Scientist: Which surface does this nanobody cover on its target, the DUF3019 domain-containing protein from Pseudidiomarina sediminum?

Colleague: A patch of strands and the loops beside them. All structures and binding outcomes here are computed, and none is measured.

Scientist: These are the sequences, numbered sequentially along each chain, without an antibody scheme.

Target: MVLIVVASCSVYADPTSLQLRPRVCVTNAEAPSCETTIEVKYPQRLEPPFCLIMNHTQAVHCSEEAVPFLQLKVPVMSAKSVLFELQDDHGNVIAASTLQVAQHTPPKRIRRGIGWNIL

Starting binder: QVQLVESGGGLVQPGGRLRLSCAASGFKSYPPVVQWYRQSPGTERELVAAINAGNGYTDYGDSVKGRFTISRDNAKTTVYLEMNSLKPEDTATYYCSAPKGSTDYWGRGTQVTVSS

In silico complex, binder last:
């Protein structure tokens, strides 16, 4: 009897995901820019060289040494959403995630009923 | 020994042009991002332009957008800043910078003076 055991990959942890905490920063008219410190995690081994980059051109952290995982606290000041990427030295994206910067919007007035626009 | 060396600064009249160069040497692997900064006396250092050498993205400060162009040579050893339509407000010391490992590398700067 031959048993073939297929090891399942866990999809509950996304090993290609760059993890941000928080993932959302809410602004308002009094504070239109998100000013916060983001915890950035990559829970897998990273081979050198690599850089953590914001918005394509802002290198936050670079390494010439392998690490078993990445965990950084990154100060952010932005009125717009911020793209975080891990890149190698050729510009290939290893992992990416976006900090969403959302503006608080006051409630709007009541809208029309459902379905009457089919005409 | 890692070095960044700026060149191409000088005195120019308003409306003039200059090309700055940032020559990189001694890097084990190419820095993925190179940036130009400028600083006038009594002010904070200001980002002027940036290039991601791996994917070709560029970014510019609002005050220079449309007038300045950042580029990199094919050998990936020199980054250029083409400065057109220069204004007195562009007078500053210009620095190039490259992050590598745990250290940011900076050149010594080159002076640009825009005056009648």

The starting binder is our first reference. What about N55G with Y57P in CDR2? Binder N55 grazes the target's Q87, and Y57 rests against its H56.

Colleague: That candidate ranks worse. The pose shifts, P57 meets target G91, and binder N52 loses its hydrogen bond to the H56 backbone. The tyrosine may help seat this loop, though both changes could disturb its shape.

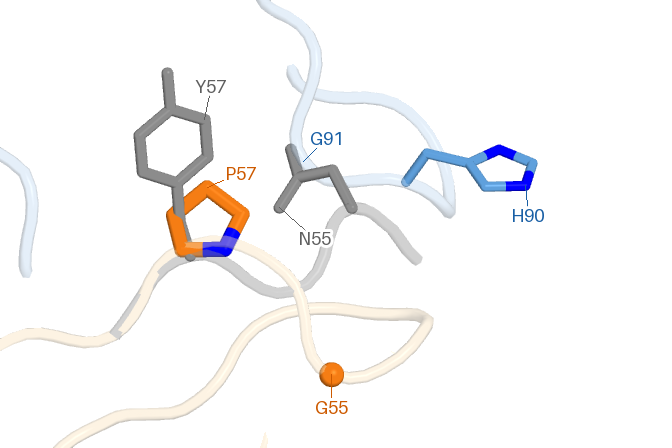
Y57P and N55G near target H90 and G91, with the old binder laid onto the new pose, old side chains gray, new ones orange and target residues blue. Here and below, any dashes link polar atoms that lie close in one sampled model; the description keeps to bonds found in a majority of the models.

Scientist: And A53T, N55K, P99K and D104N? Binder P99, in CDR3, touches target A59, N55 skims Q87, and the others have no steady partner.

Colleague: Predicted affinity is far higher, so this becomes the reference. K99 hydrogen-bonds to the target's A59 backbone and lies along A59 through C62, while K55 reaches G91. Unlike proline, lysine has a backbone NH and a long flexible chain, which plausibly suit an exposed strand, but no change is tested alone.

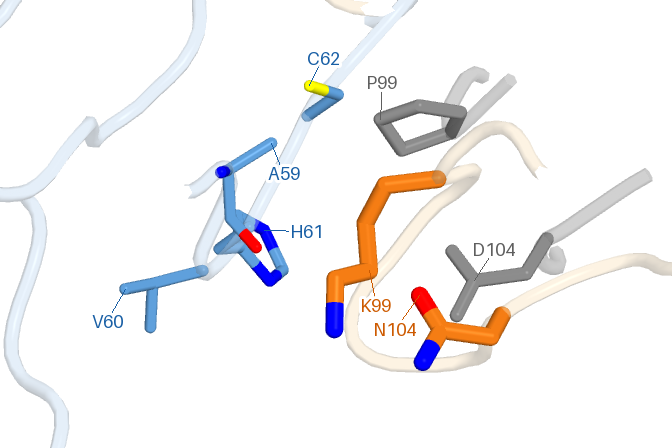
P99K and D104N, with target A59, V60, H61 and C62.

Scientist: Building on that, T58N and K99W? Binder T58 brushes target T57, and K99 follows that strand.

Colleague: It ranks far worse. W99 keeps the A59 bond but loses H61, and N58 finds no steady partner. A rigid ring may follow the strand less well.

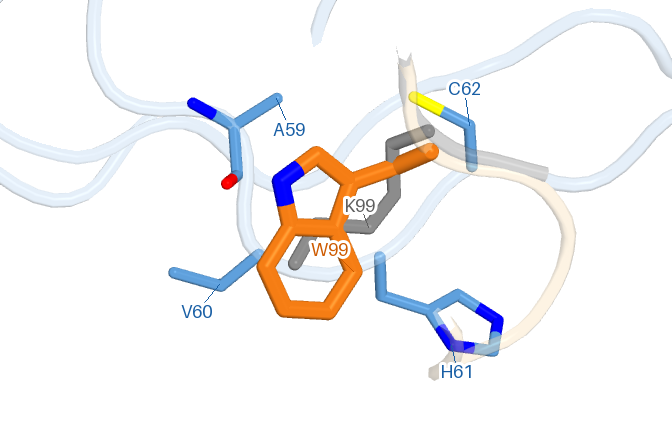
K99W beside target A59 through C62.

Scientist: What of A50Y, G54S, K55L and D59G? Binder A50 and D59 contact target T57, G54 skims H90 and G91, and K55 touches G91.

Colleague: Predicted affinity is much lower. No reliable pose emerges, so contacts cannot explain why.

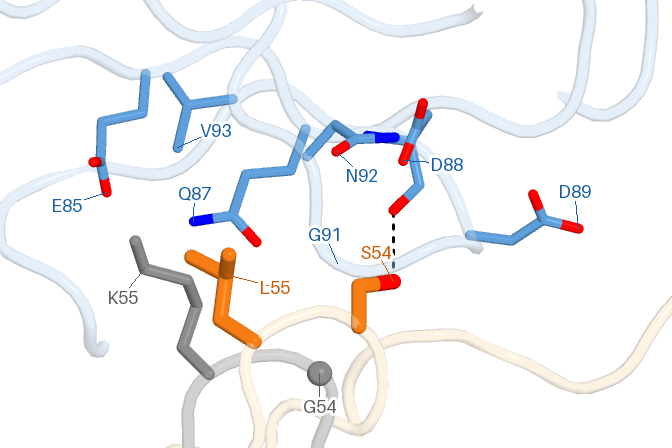
K55L and G54S, with target residues including Q87, D89 and G91.

Scientist: Take K28D, V33S, K55D and S102G. In CDR1, K28 bonds to target E64 and pairs with E65, while V33 sits against I53, T57 and A59. K55 meets G91, and S102 hydrogen-bonds to H61.

Colleague: This ranks far below the reference. D28 puts negative charge beside E64, S33 trades nonpolar contact for a bond to the T57 backbone, and G102 loses the H61 bonds. Repulsion and poorer packing probably both contribute.

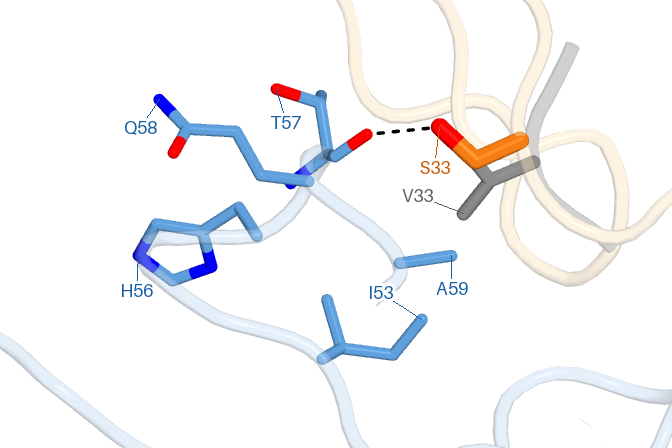
V33S among target I53 and H56 through A59.

Scientist: How about A50V and G101V? Binder A50 touches target T57, and G101's backbone bonds to H61 and C62.

Colleague: Much lower predicted affinity. V50 still touches T57 and V101 holds C62, but the H61 bond goes, as do bonds from binder Q35 and K99 to the target backbone. Added bulk may loosen the fit.

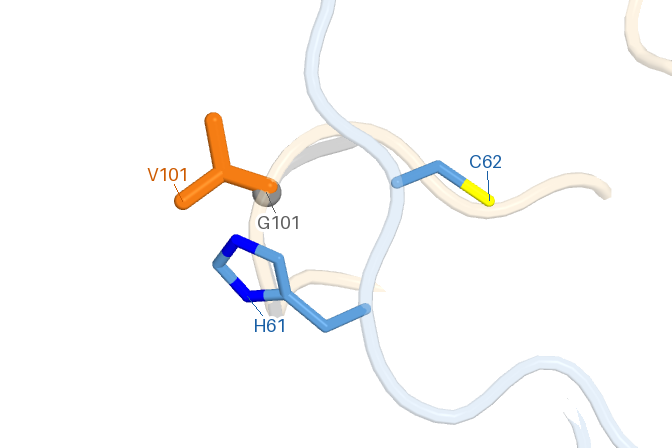
G101V beside target H61 and C62.

Scientist: And V33I with G101L? The valine covers target I53, T57 and A59, and the glycine bonds to H61 and C62.

Colleague: The candidate ranks far worse. I33 keeps the same partners, while L101 touches H61 and S63 but loses the H61 bond. Glycine may permit a backbone fit that larger residues hinder.

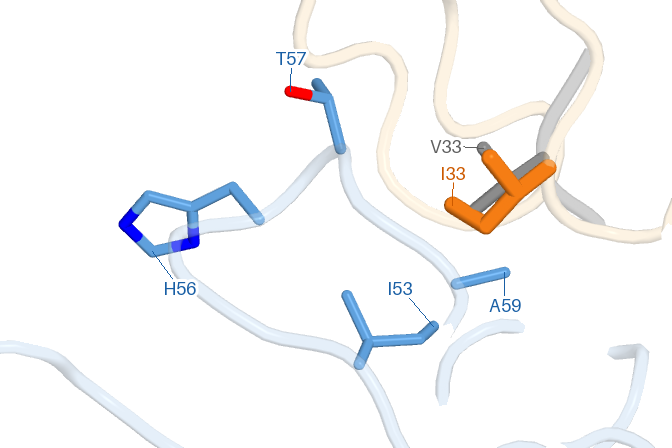
V33I with target I53, H56, T57 and A59.

Scientist: What happens with Q35W and K100G? Binder Q35 bonds to the target's T57 backbone, and K100 forms a salt bridge with E64.

Colleague: Predicted affinity ends up far lower. W35 retains the bond and adds contact with A59, but the salt bridge disappears and binder K28 lets go of E64 and E65. Losing hold of that acidic stretch is a likely cost.

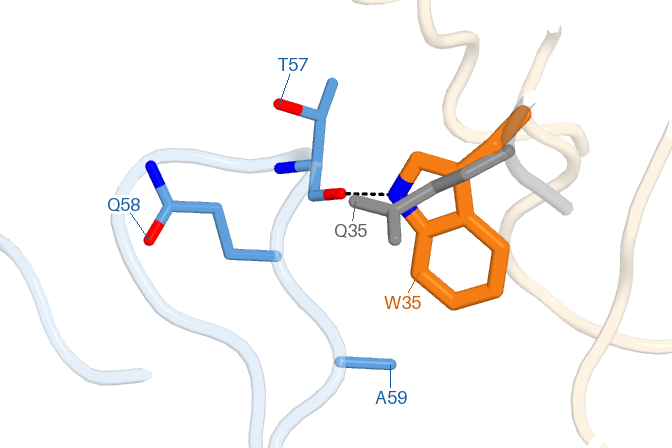
Q35W beside target T57, Q58 and A59.

Scientist: Consider D59T with G101V. Binder D59 leans on target T57, and G101 bonds to H61 and C62.

Colleague: It ranks much worse, with no dependable pose. That fits a preference for glycine at 101 without isolating it.

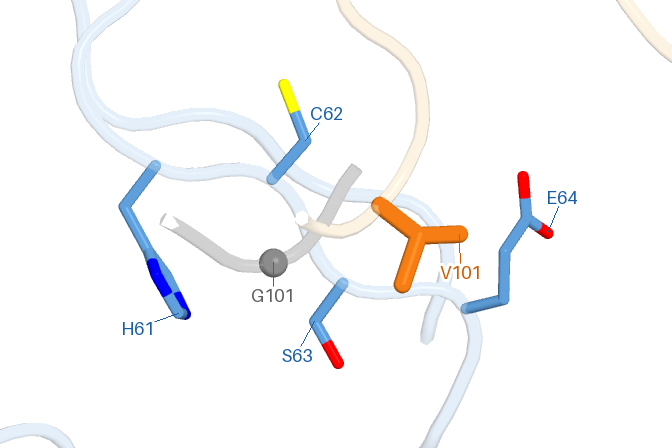
G101V with target H61 through E64.

Scientist: V33F, N52F, G54M and K55T? Binder V33 covers target I53, T57 and A59, N52 bonds to H56 and Q87, and G54 and K55 lie by G91.

Colleague: Predicted affinity is far lower. F33 keeps its partners, and M54 and T55 reach D89, but F52 only rests against C51 and Q87. Phenylalanine cannot replace asparagine's hydrogen bonds, which may matter, and binder K100's salt bridge also goes.

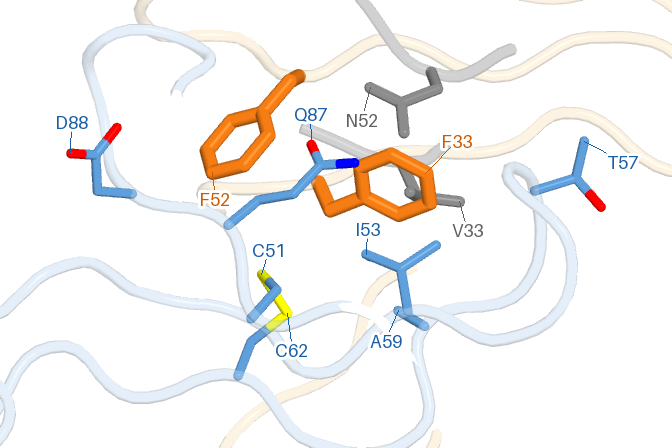
V33F and N52F, with target residues including C51, I53, T57, A59 and Q87.

Scientist: Now N52M, K99R, G101V and S102Y? Binder N52 bonds to target H56 and Q87, and the rest line the strand from A59 to C62.

Colleague: They rank far worse together. The placement is too uncertain to single out a cause.

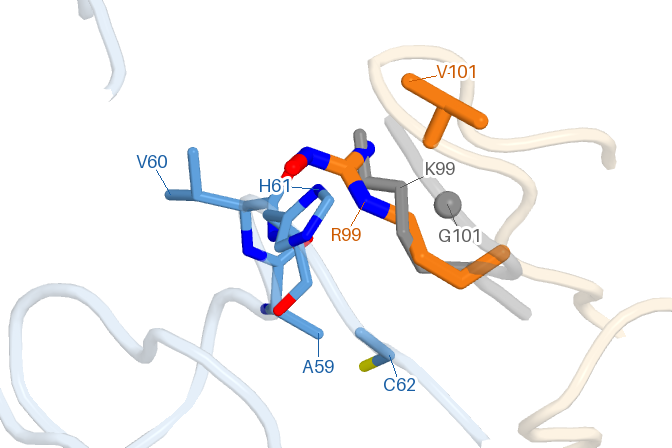
K99R and G101V with target A59 through C62.

Scientist: What about N52M and S102G, where the old residues bond to target H56 and Q87, and to H61, respectively?

Colleague: The result is a much lower predicted affinity and no trustworthy pose. Both changes remove hydrogen-bonding side chains, a plausible explanation.

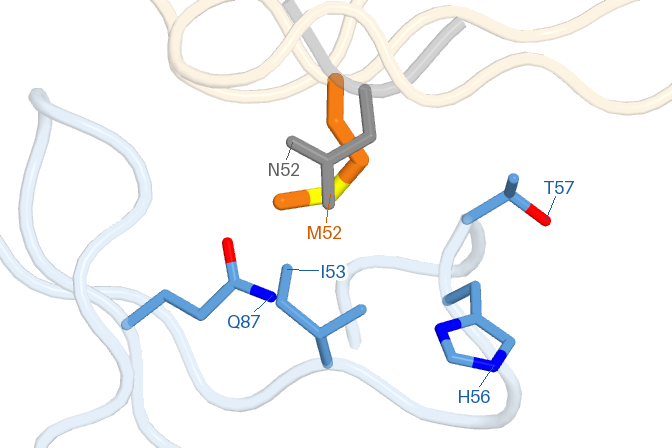
N52M with target I53, H56, T57 and Q87.

Scientist: And K28I, V33W, A50G and T58S? Binder K28 engages target E64 and E65, V33 covers I53, T57 and A59, A50 touches T57, and T58 grazes it.

Colleague: That ranks far worse. W33 additionally reaches H56, but binder N52 loses its bond there, and the salt bridges from positions 28 and 100 vanish. The ring may crowd its neighbour, and isoleucine offers no charge.

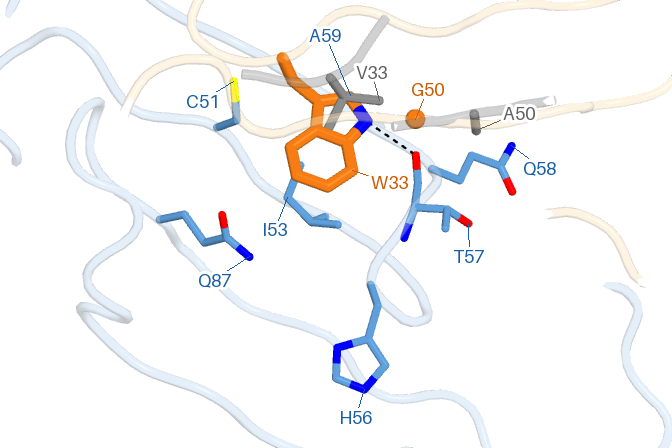
V33W and A50G, with target residues including I53, H56, T57 and A59.

Scientist: How do P32W and A50T fare? Binder P32 touches target C51, and A50 touches T57.

Colleague: Predicted affinity is lower. W32 spreads over P49 to C51, C62 and Q87 to D89, bonding to the D88 backbone, while T50 stays on T57. Yet binder Q35 and K99 lose their bonds to the target backbone, so the broader contact apparently fails to compensate.

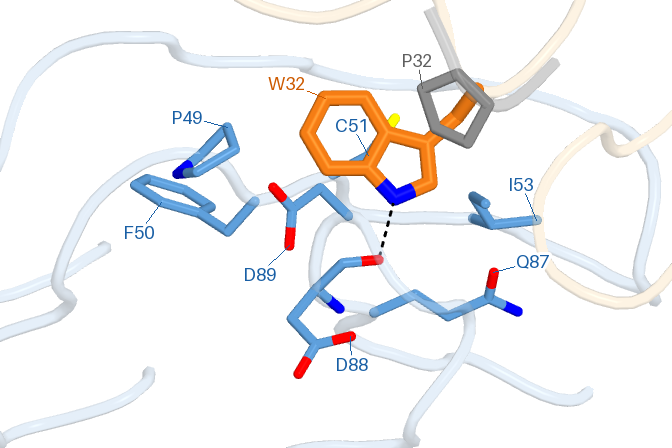
P32W with target P49 through C51, I53 and Q87 through D89.

Scientist: S29D with D59I? Binder S29 touches target P49 and bonds through its backbone to E64, and D59 meets T57.

Colleague: It ranks much worse, and no convincing pose appears. Another acid near E64 could be repelled, but that is conjecture.

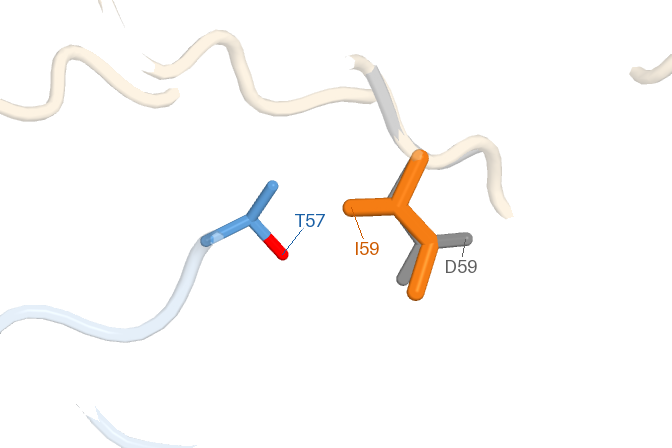
D59I near target T57, with the variant laid onto the earlier design's pose.

Scientist: What of K28R, Q35F, G101A and S102N? Binder K28 holds target E64 and E65, Q35 bonds to T57, G101 to H61 and C62, and S102 to H61.

Colleague: Predicted affinity comes out far lower. The pose is unresolved, leaving the cause open.

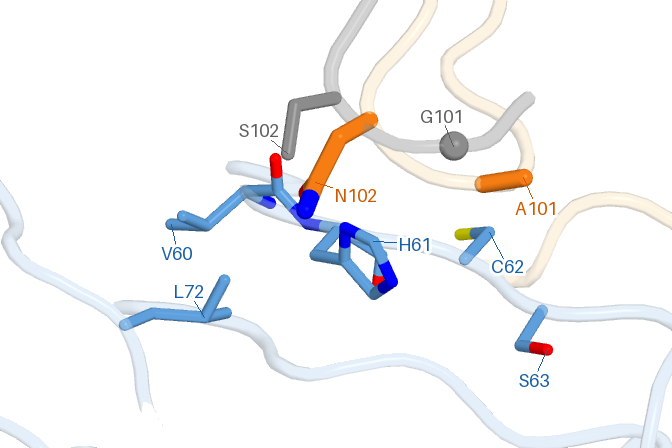
S102N and G101A with target V60 through S63 and L72, the variant laid onto the earlier design's pose.

Scientist: And K28N, A50S, G101N and S102T? The old residues meet target E64 and E65, T57, H61 and C62, and H61, respectively.

Colleague: The ranking is far worse. N28 lacks the salt bridge, and S50 still touches T57. N101 holds C62, but neither it nor T102 bonds to H61, and binder K99 loses its A59 bond. Even modest enlargements may unsettle this strand pairing.

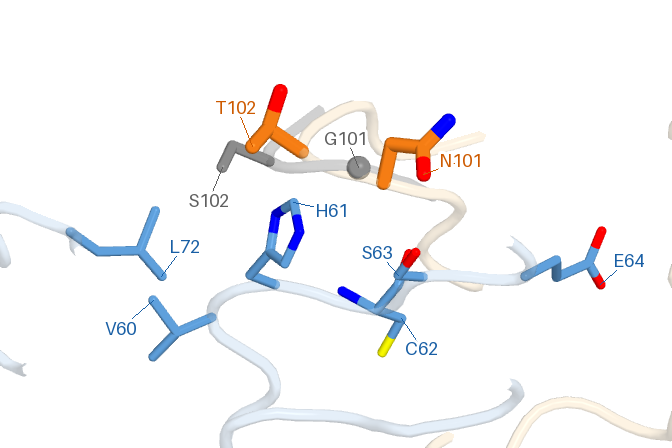
G101N and S102T with target V60 through E64 and L72.

Scientist: Suppose V33W comes with K99W. Binder V33 covers target I53, T57 and A59, and K99 runs from A59 to C62.

Colleague: Predicted affinity is much lower, without a credible pose. Two large rings might compete for room around A59.

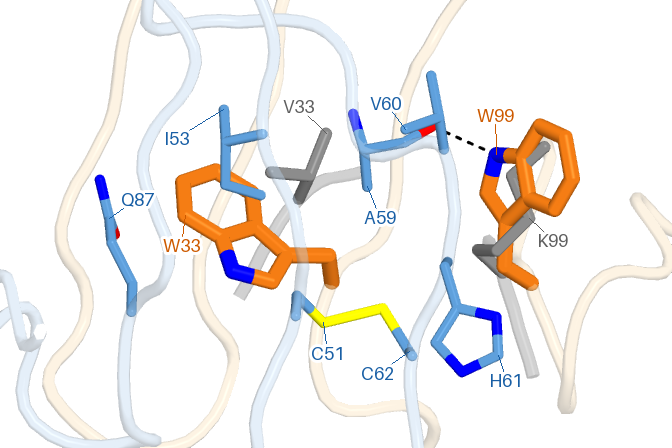
V33W and K99W, with target residues including I53 and A59 through C62.

Scientist: What about P32A and G54R? Binder P32 touches target C51, and G54 skims H90 and G91.

Colleague: This ranks better and becomes the reference. R54 lies along D89 to G91, forming a salt bridge with D89 and a hydrogen bond to its backbone, while A32 only grazes C51. Arginine's reach and charge probably suit that loop, although P32A may contribute.

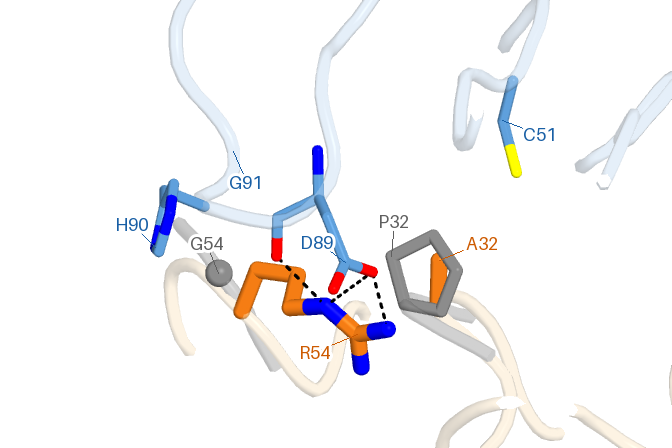
G54R and P32A with target C51, D89, H90 and G91.

Scientist: Which design is best overall?

Colleague: That one, carrying P32A, A53T, G54R, N55K, P99K and D104N. It ranks far better than the start, with a confidently predicted interface.

Final binder: QVQLVESGGGLVQPGGRLRLSCAASGFKSYPAVVQWYRQSPGTERELVAAINTRKGYTDYGDSVKGRFTISRDNAKTTVYLEMNSLKPEDTATYYCSAKKGSTNYWGRGTQVTVSS

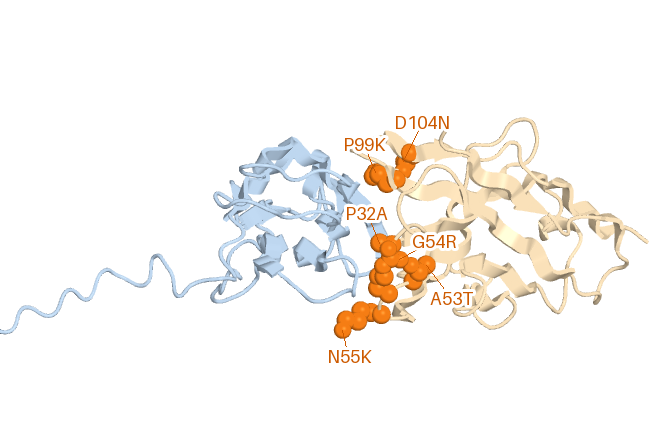
The whole final complex, with the target pale blue, the binder pale orange and side chains that differ from the start as orange spheres.

Scientist: So what does this target want from a binder?

Colleague: The predictions favor a CDR3 that follows the target strand from A59 to C62, with flexible K99, glycine at 101 and a small hydrogen-bonding S102. They favor compact, nonpolar V33 against target I53, T57 and A59, alongside polar Q35 and N52 bonding to T57, H56 and Q87. Positive side chains suit the acidic spots: binder K28 and K100 by target E64, and R54 by D89.

They disfavor large rings at binder positions 33 and 99, any side chain tried at 101, acids near target E64, and extra contact gained at the expense of hydrogen bonds. Since every candidate combines changes, each preference for a single position remains an inference.